Ranking nanobody variants against an Acinetobacter DUF1376 protein

The target was a DUF1376 domain-containing protein from Acinetobacter.

Target sequence: MKDISPLIVPPLVPNLVVPPLVPPKCDLTSFHFLAIEVNNFLSSLEWISFNYVEKVAFFNLLLKSWHQIPCSSLPNDDVLLKHFSGVGQKWGKIKENVLSGWVLASDGRYYHPYVAKRALEAWLIKLNASLDANKGNEKRWNVSIDSSELLADLEEALQCLKILNPTSKTLESHVLKAIVRANKHIDNYVNLSRGDPNINKHNQTKKILNKKEDINASWERNDLTSQILESKRKN

Starting nanobody sequence: EVQLVESGGGLVQPGRSLTLSCAASGSTLYAAIVGWYRQAPGKQRELVAAIRLSTIEYADSVKGRFTISRDNAKNSIYLQMNSLRPEDTALYYCARESTSARDKLYWGQGTQVTVSS

The two are predicted to dock like this:
């Protein structure tokens, strides 16, 4: 079953097998709206290329994926996909074309990049709100709350978002907030490894002066979040 | 139906550069594994470069000389080939992975690249 291709063609490129486009924990069932950028959606080559039956199936699958777990995903199950599509017996003939814009990820599920981007944005809002709540509760009750799992989830979400949008000239405020939190976590990790705490105190003042430009430069560097993830995988 | 049209092939001298283009219709290239393969006379078709989302892979024989890129607005991919060698002489194909039919590729007709003195 490992090598089942009957064709005399080069094999697929295994290094391009993409992980899930959103974190496994990405549950947005409490979010009742999927935002659609009207001009981008209607003018997309994907949408324009569909006939009427394909448009119906595609839109139903897009909406259904919003409340799947993880958000933006669909099961690789032809019976379920046929049901979700709403086109009945016509599904078999059109499914290759309808699914052409979906990514079959390493977890065996389909992800749509457009919905995944919306999901990651909403997920980051949710994670930031949870981190804000932890900080507020620490102050209110004079306690220490372990936010390490939330920070790991936030860093994972940023890595997923970078795969979908590797270059950005302008980032929304909730993404900028997440990047600042991720950078602070990296700085703390580096200090513990090096044993030189004074370097970070000196540099922290200058970072305030160029905050937005520094964050954009860090985002455009391809490996910041990867450095965090690689450090964690060492163990 | 997915359709792939290659262009930009030709005859060039060793050490020169050439840019191949592949325009797709009927499907977006962004979400799929899409790329360039080549087949020299008497040899098997081999991967040259591939791209999916932001991830890129090159064959070892072309690393540092060839660059793949994608223009999502034009639904096209490109192969910039620098420092061409006679060994790069081949028929170059644009290819896209099928989403639902595992291990199936959609192919263009190919464009010939010939590198000779």
């Amino acid at each position: 079953m490992k090598d089942i291709s009957p064709l005399i063609v080069p094999p697929l490129v295994p290094n391009l097998v993409v992980p899930p486009l959103v974190p496994p924990k990405c549950d947005l069932t409490s979010f009742h709206f999927l935002a659609i950028e009207v001009n981008n959606f209607l003018s997309s080559l994907e949408w324009i290329s569909f006939n009427y039956v394909e448009k119906v199936a595609f839109f139903n699958l897009l909406l259904k994926s919003w409340h799947q777990i993880p958000c933006s995903s669909l099961p690789n199950d032809d019976v379920l996909l046929k049901h979700f599509s709403g086109v009945g017996q016509k599904w078999g003939k059109i499914k290759e074309n309808v699914l052409s814009g979906w990514v079959l990820a390493s977890d065996g599920r389909y992800y749509h990049p457009y919905v995944a981007k919306r999901a990651l944005e909403a997920w980051l809002i949710k994670l930031n709100a949870s981190l804000d709540a932890n900080k507020g509760n620490e102050k209110r009750w004079n306690v220490s709350i372990d936010s390490s799992e939330l920070l790991a989830d936030l860093e994972e979400a940023l890595q997923c978002l970078k795969i979908l949008n590797p270059t950005s000239k302008t980032l929304e405020s909730h993404v900028l907030k997440a990047i600042v939190r991720a950078n602070k976590h990296i700085d703390n990790y580096v200090n513990l490894s090096r044993g030189d705490p004074n370097i970070n105190k000196h540099n922290q003042t200058k970072k305030i002066l160029n905050k937005k430009e520094d964050i954009n430069a860090s985002w455009e560097r391809n490996d910041l979040t990867s450095q965090i993830l690689e450090s964690k995988r060492k163990n | 139906e997915v359709q792939l049209v290659e262009s930009g092939g030709g005859l060039v001298q060793p050490g020169r550069s050439l840019t191949l283009s592949c325009a797709a219709s009927g499907s977006t290239l962004y979400a799929a594994i899409v790329g360039w393969y080549r087949q020299a006379p008497g040899k098997q078709r081999e991967l040259v470069a591939a791209i999916r989302l932001s991830t890129i892979e090159y064959a070892d024989s072309v690393k540092g000389r060839f660059t793949i890129s994608r223009d999502n607005a034009k639904n096209s991919i490109y192969l910039q080939m620098n420092s061409l060698r006679p060994e790069d002489t081949a028929l170059y194909y644009c290819a896209r992975e099928s989403t639902s039919a595992r291990d199936k590729l959609y192919w263009g007709q190919g464009t010939q690249v010939t590198v000779s003195s």

All structures and binding effects here were predicted by computation, and none was measured.

The first mutant changed Tyr106 to Phe in CDR3 (numbering is sequential along each chain) and scored about level with the parent, meaning the best design so far. The tyrosine had hydrogen-bonded to target Glu96. Phenylalanine, lacking the hydroxyl, rested against that glutamate instead, while the backbone of binder Thr99 gained a bond to it, perhaps offsetting the loss. Tyr106 stayed.

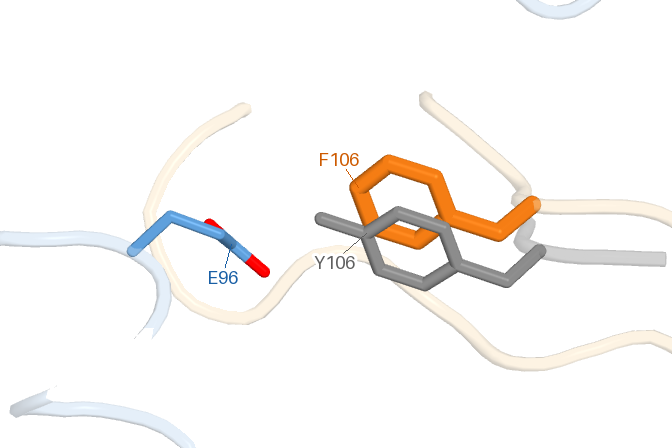
Tyr106 to Phe beside target Glu96, with the old side chain in gray, the new one in orange and the target in blue. Dashes in these pictures mark polar contacts in a single prediction; the description keeps to bonds found in a majority of the models.

Ile51 to Met in CDR2, paired with Ser100 to Tyr in CDR3, scored below the parent. Binder Ile51 had only grazed target Leu16, whereas binder Ser100 had bonded to target Glu96 through both backbone and side chain. The mutant could not be placed reliably on the target, so neither edit could be singled out.

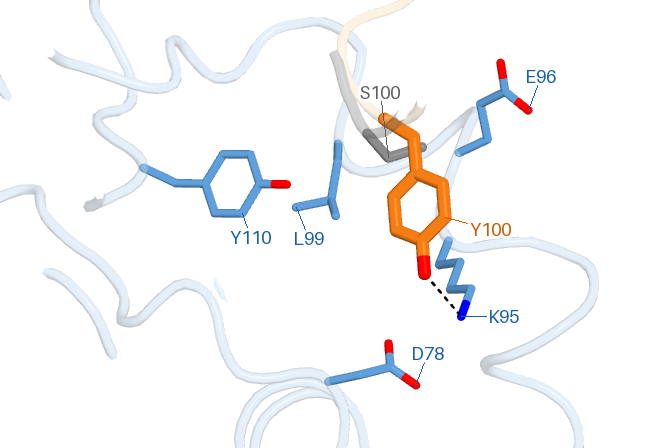
Binder Ser100 to Tyr, with target Lys95, Glu96, Leu99 and Tyr110.

Two CDR1 edits, Tyr30 to Ile and Ala31 to Leu, together scored below the parent. Both original residues had lain against target Pro113, with the tyrosine also bonding to the backbone of target Leu164 and the alanine touching target Gly101. No dependable pose emerged, but an isoleucine side chain cannot make that bond, and leucine may have needed too much room.

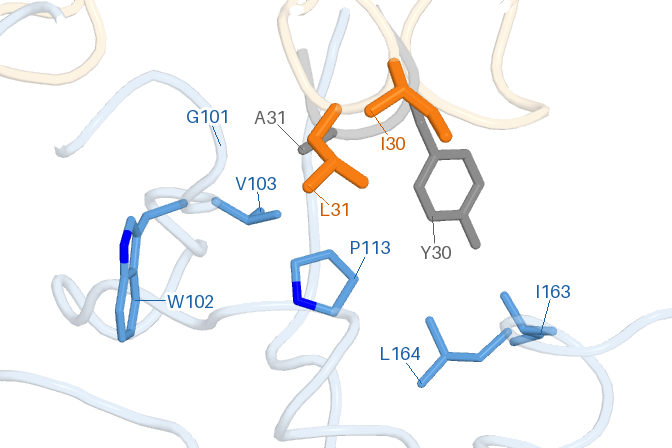
Tyr30 to Ile and Ala31 to Leu, with target Gly101, Pro113 and Leu164.

Changing Ala50 to His in CDR2 gave a score below the parent's. The alanine had sat just within reach of target Val13 and Leu16. A larger, polar ring may have suited these nonpolar neighbors poorly, although the mutant's position on the target was uncertain.

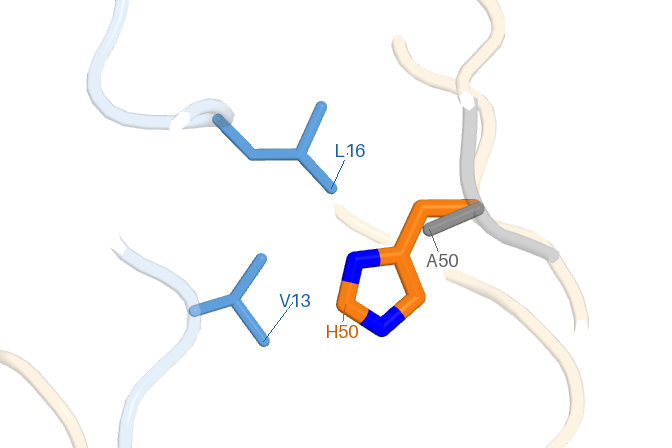
Ala50 to His, with target Val13 and Leu16.

At the same position, Ala50 to Leu scored below the parent, again without a trustworthy pose. Leucine is a good chemical match for target Val13 and Leu16, so the two substitutions together suggested that size was the limit here, more than polarity.

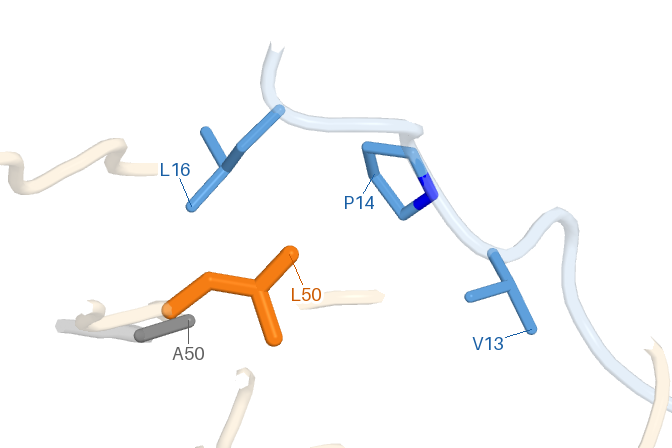
Ala50 to Leu, with target Val13, Pro14 and Leu16.

The mutant carrying Ala31 to Tyr in CDR1 scored below the parent. Alanine's methyl group had fitted against target Gly101 and Pro113. Contact with a glycine means a close approach to the backbone, which probably left little space for a ring, though no reliable model of the mutant confirmed this.

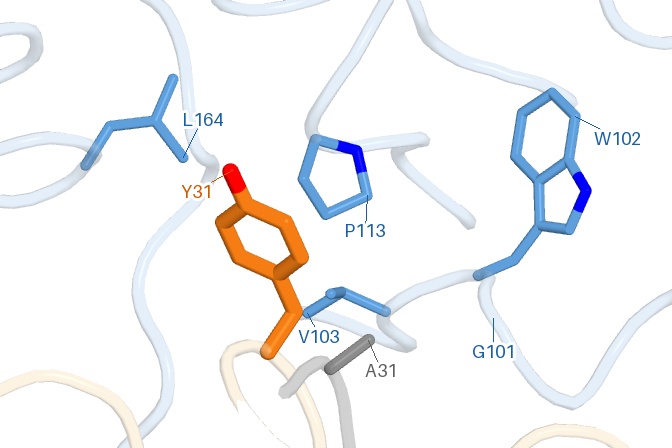
Ala31 to Tyr, with target Gly101, Trp102, Val103 and Pro113.

With Thr55 to Ile in CDR2, the nanobody scored far above the parent. Threonine had touched target Leu16, while isoleucine lay against target Val18 and Ile163. Both side chains branch near the backbone, but isoleucine is longer and has no hydroxyl, which plausibly suited this hydrophobic patch.

The nanobody also shifted on the target. Binder Ile33 and Leu47 met target Pro14, and binder Tyr37 bonded to the backbone of target Leu12, while binder Glu57 let go of target Val13 and Asn15. The predicted gain may therefore have reflected the new seating as well as the local contact. This mutant became the parent.

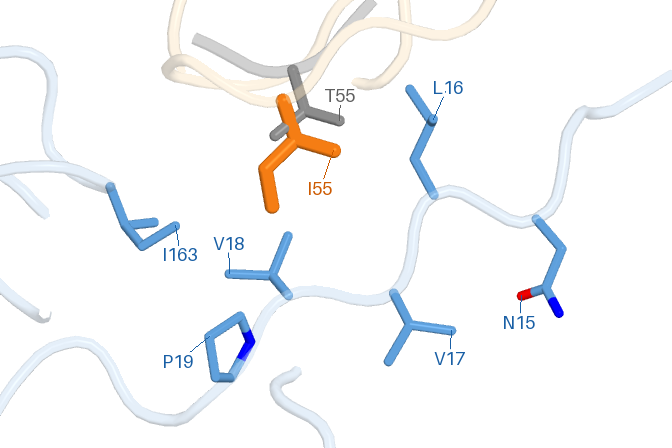
Thr55 to Ile, with target Leu16, Val18 and Ile163.

Ala31 to Asp in CDR1 scored far below the new parent. The alanine had still been touching target Gly101, and the mutant had no convincing pose. Burying a charge there would probably be costly, and every larger residue tried at this position had come with a drop.

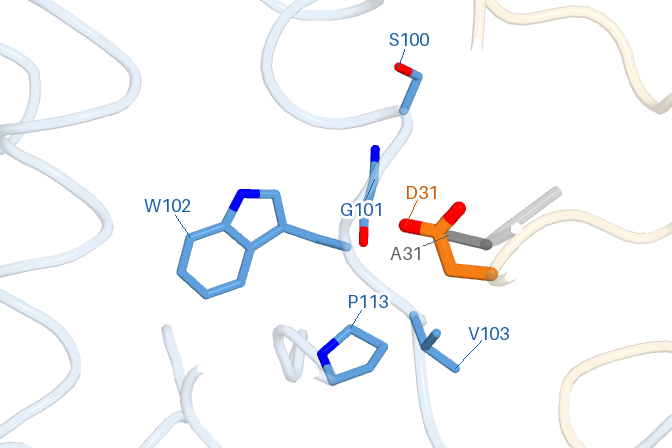
Ala31 to Asp, with target Ser100, Gly101 and Pro113.

In CDR3, Thr99 to Val plus Lys104 to Trp left the score about unchanged. Valine settled against target Leu99 and Ser100, which threonine had only brushed. Tryptophan covered target Val13 and Pro14, where lysine had hardly reached the valine. The extra nonpolar contact brought no clear predicted benefit, and neither edit was kept.

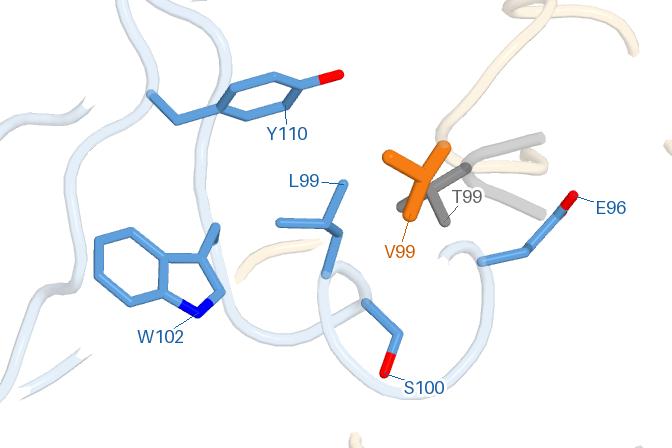
Thr99 to Val, with target Glu96, Leu99, Ser100 and Tyr110.

Combining Tyr30 to Arg in CDR1 with Ile55 to Thr in CDR2 put the score far below the parent's. The edits removed the ring that met target Pro113 and bonded to target Leu164, along with the isoleucine that spanned target Val18 and Ile163. No pose could be trusted. Undoing the earlier gain at position 55 likely contributed, but the arginine's share was unknown.

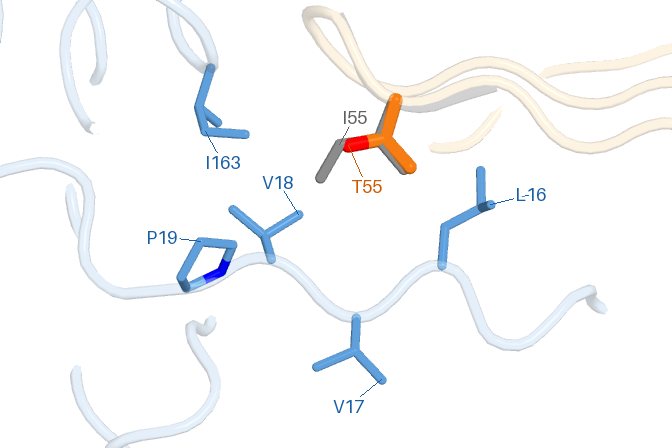
Ile55 to Thr, with the mutant laid onto the earlier design's pose near target Leu16, Val18 and Ile163.

A mutant with Arg52 to Gly in CDR2 and Ala101 to Leu in CDR3 scored far below the parent. The arginine had lain along target Leu16 and Val18, and the alanine had made no lasting contact. Glycine may have loosened CDR2, or leucine may have disturbed CDR3; the mutant's placement was too uncertain to tell.

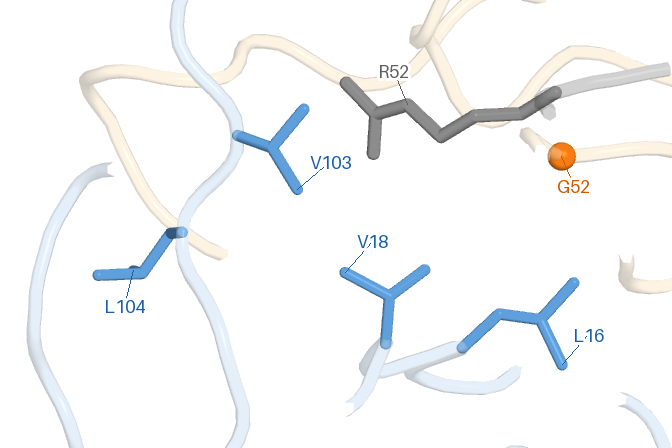
Arg52 to Gly, with target Leu16, Val18, Val103 and Leu104.

Gly26 to Tyr in CDR1, made with Ser100 to Tyr in CDR3, scored below the parent. Binder position 26 only skimmed the target around Leu45, before and after. Binder Tyr100 traded serine's hydrogen bond to target Glu96 for one to target Lys95, and pressed against both residues and target Leu99. Binder Arg96 and Thr99 gained bonds to the backbone of target Ser100, but binder Ile33 and Leu47 left target Pro14, and binder Tyr37 lost its bond to target Leu12. Those losses may have outweighed the gains.

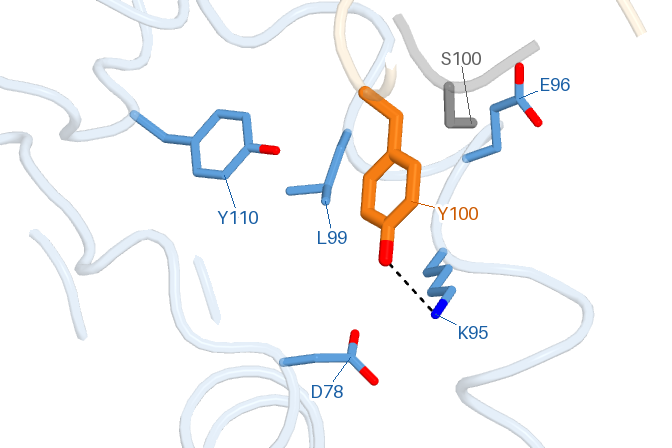
Binder Ser100 to Tyr, with target Asp78, Lys95, Glu96 and Leu99.

The CDR2 pair Ile55 to Tyr and Glu57 to Asp scored below the parent. Tyrosine kept the contacts with target Val18 and Ile163 and added target Pro19. Aspartate touched target Val13 and bonded to target Asn15, where glutamate had made only glancing contact. However, the nanobody shifted, gaining CDR3 hydrogen bonds while its Ile33, Leu47 and Ala50 came away from target Pro14. As in the previous mutant, richer local contact may have cost more valuable packing on that proline.

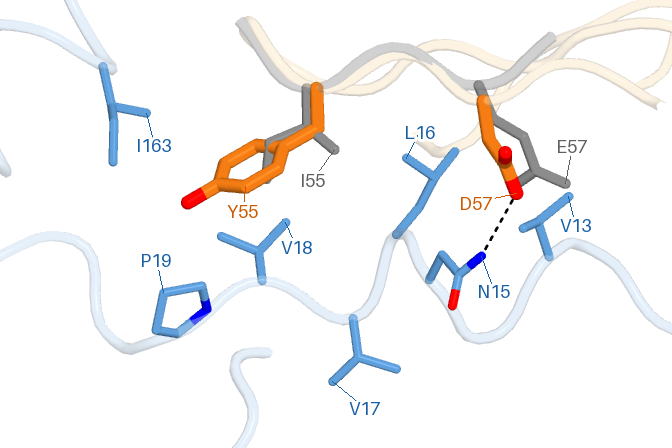
Ile55 to Tyr and Glu57 to Asp, with target Val13, Asn15, Val18, Pro19 and Ile163.

Together, Glu97 to Gln and Ser100 to Val in CDR3 scored above the parent. Valine gave up the side-chain bond to target Glu96 but bonded to it through the backbone, stayed against it and reached target Leu99. Glutamate had barely met target Val13, and glutamine held no stable contact, so any effect of removing that charge was probably indirect. Binder Arg96 also gained a bond to the backbone of target Ser100, and binder Arg102 met target Leu104. The credit could not be divided, and both edits passed into the new parent.

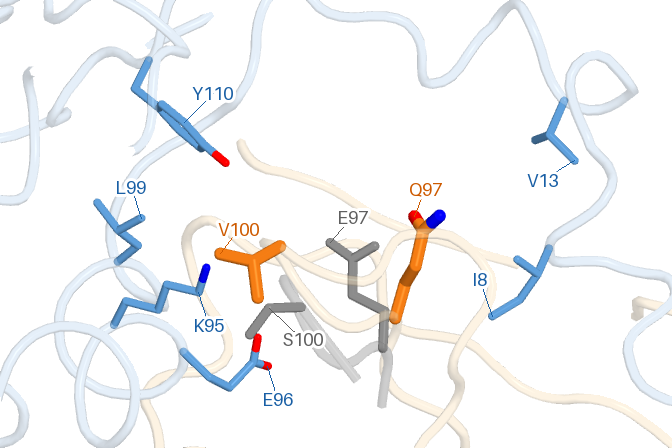
Binder Glu97 to Gln and Ser100 to Val, with target Val13, Glu96 and Leu99.

Changing Arg52 to Ala in CDR2 and Arg102 to Pro in CDR3 produced a score far above the parent's. Binder Arg52 had leaned on target Val18 and Val103, and binder Arg102 on target Leu104, yet their replacements scarcely touched the target. Contacts at the edited positions thus did not explain the gain.

Elsewhere, binder Leu53 reached target Leu164, and binder Glu57 and Thr99 bonded to the backbones of target Leu16 and Ser100, respectively. Binder Ala31 lost touch with target Gly101, and binder Val100 lost its bond to target Glu96. Shedding two long, charged side chains may have let the loops settle, with alanine avoiding the flexibility of the glycine tried earlier at position 52. Neither edit was tested alone, and both were carried forward.

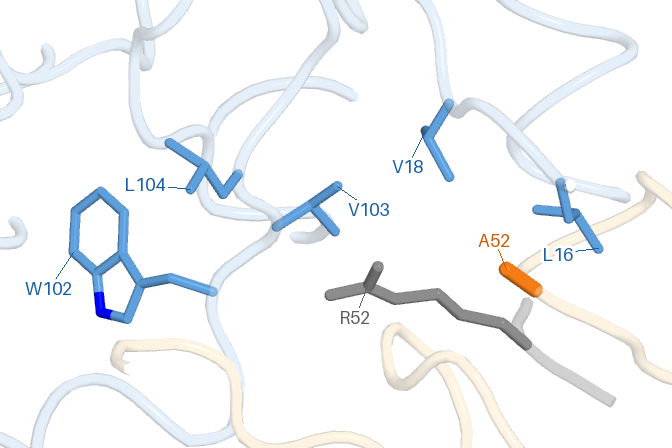
Arg52 to Ala, with target Leu16, Val18 and Val103.

On this parent, Thr99 to Val in CDR3 scored about the same. The similarly shaped valine kept the contacts with target Leu99 and Tyr110 but lost the bond to the backbone of target Ser100. Binder Ile33 also parted from target Leu16, and binder Leu53 from target Leu164. The hydroxyl appeared dispensable, but valine offered no advantage and was not kept.

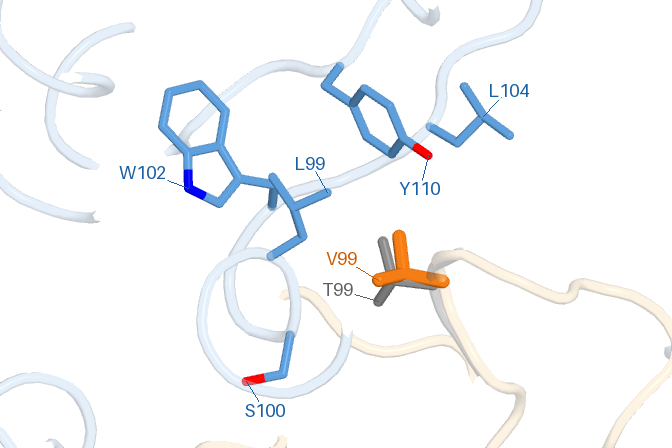
Thr99 to Val, with target Leu99, Ser100, Trp102 and Tyr110.

The best design overall carried Arg52 to Ala, Thr55 to Ile, Glu97 to Gln, Ser100 to Val and Arg102 to Pro. It scored far above the start, and its interface was predicted with confidence.

Final sequence: EVQLVESGGGLVQPGRSLTLSCAASGSTLYAAIVGWYRQAPGKQRELVAAIALSIIEYADSVKGRFTISRDNAKNSIYLQMNSLRPEDTALYYCARQSTVAPDKLYWGQGTQVTVSS

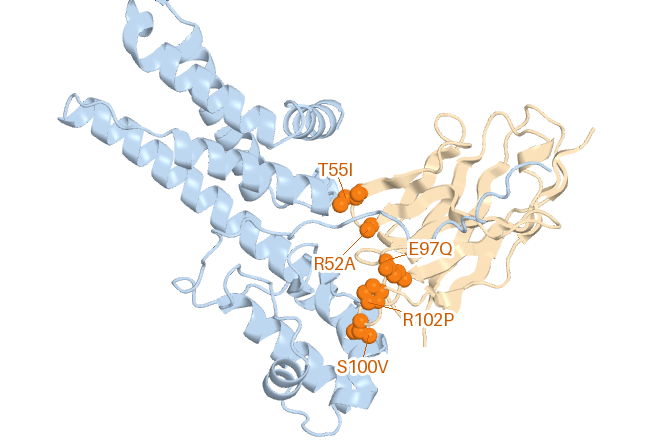
The whole final complex, with the target in pale blue, the binder in pale orange and side chains that differ from the start as orange spheres.

The predictions favored a binder that laid nonpolar side chains along the target loop from Leu12 to Val18 and around target Ile163. The clearest single preference was isoleucine over threonine at binder position 55. Around it, binder Leu53 met target Ile163 and Leu164, binder Ile33, Leu47 and Ala50 gathered on target Pro14, and framework Tyr37 and Trp107 met target Leu12. Binder Tyr30, Tyr37, Ser54, Glu57 and Arg96 supplied polar groups for the target backbone. At the target helix, binder Ser98 and Tyr106 bonded to Glu96, with a compact valine alongside at binder position 100, although position 106 tolerated phenylalanine and position 99 valine.

The predictions also favored keeping alanine at binder positions 31 and 50, and supported Ala52 with Pro102, and Gln97 with Val100, as pairs. They argued against bulk or charge at positions 31 and 50, against the combinations that removed binder Tyr30 or introduced Gly52, Tyr55 or Tyr100, and against adding contacts at the expense of packing on target Pro14.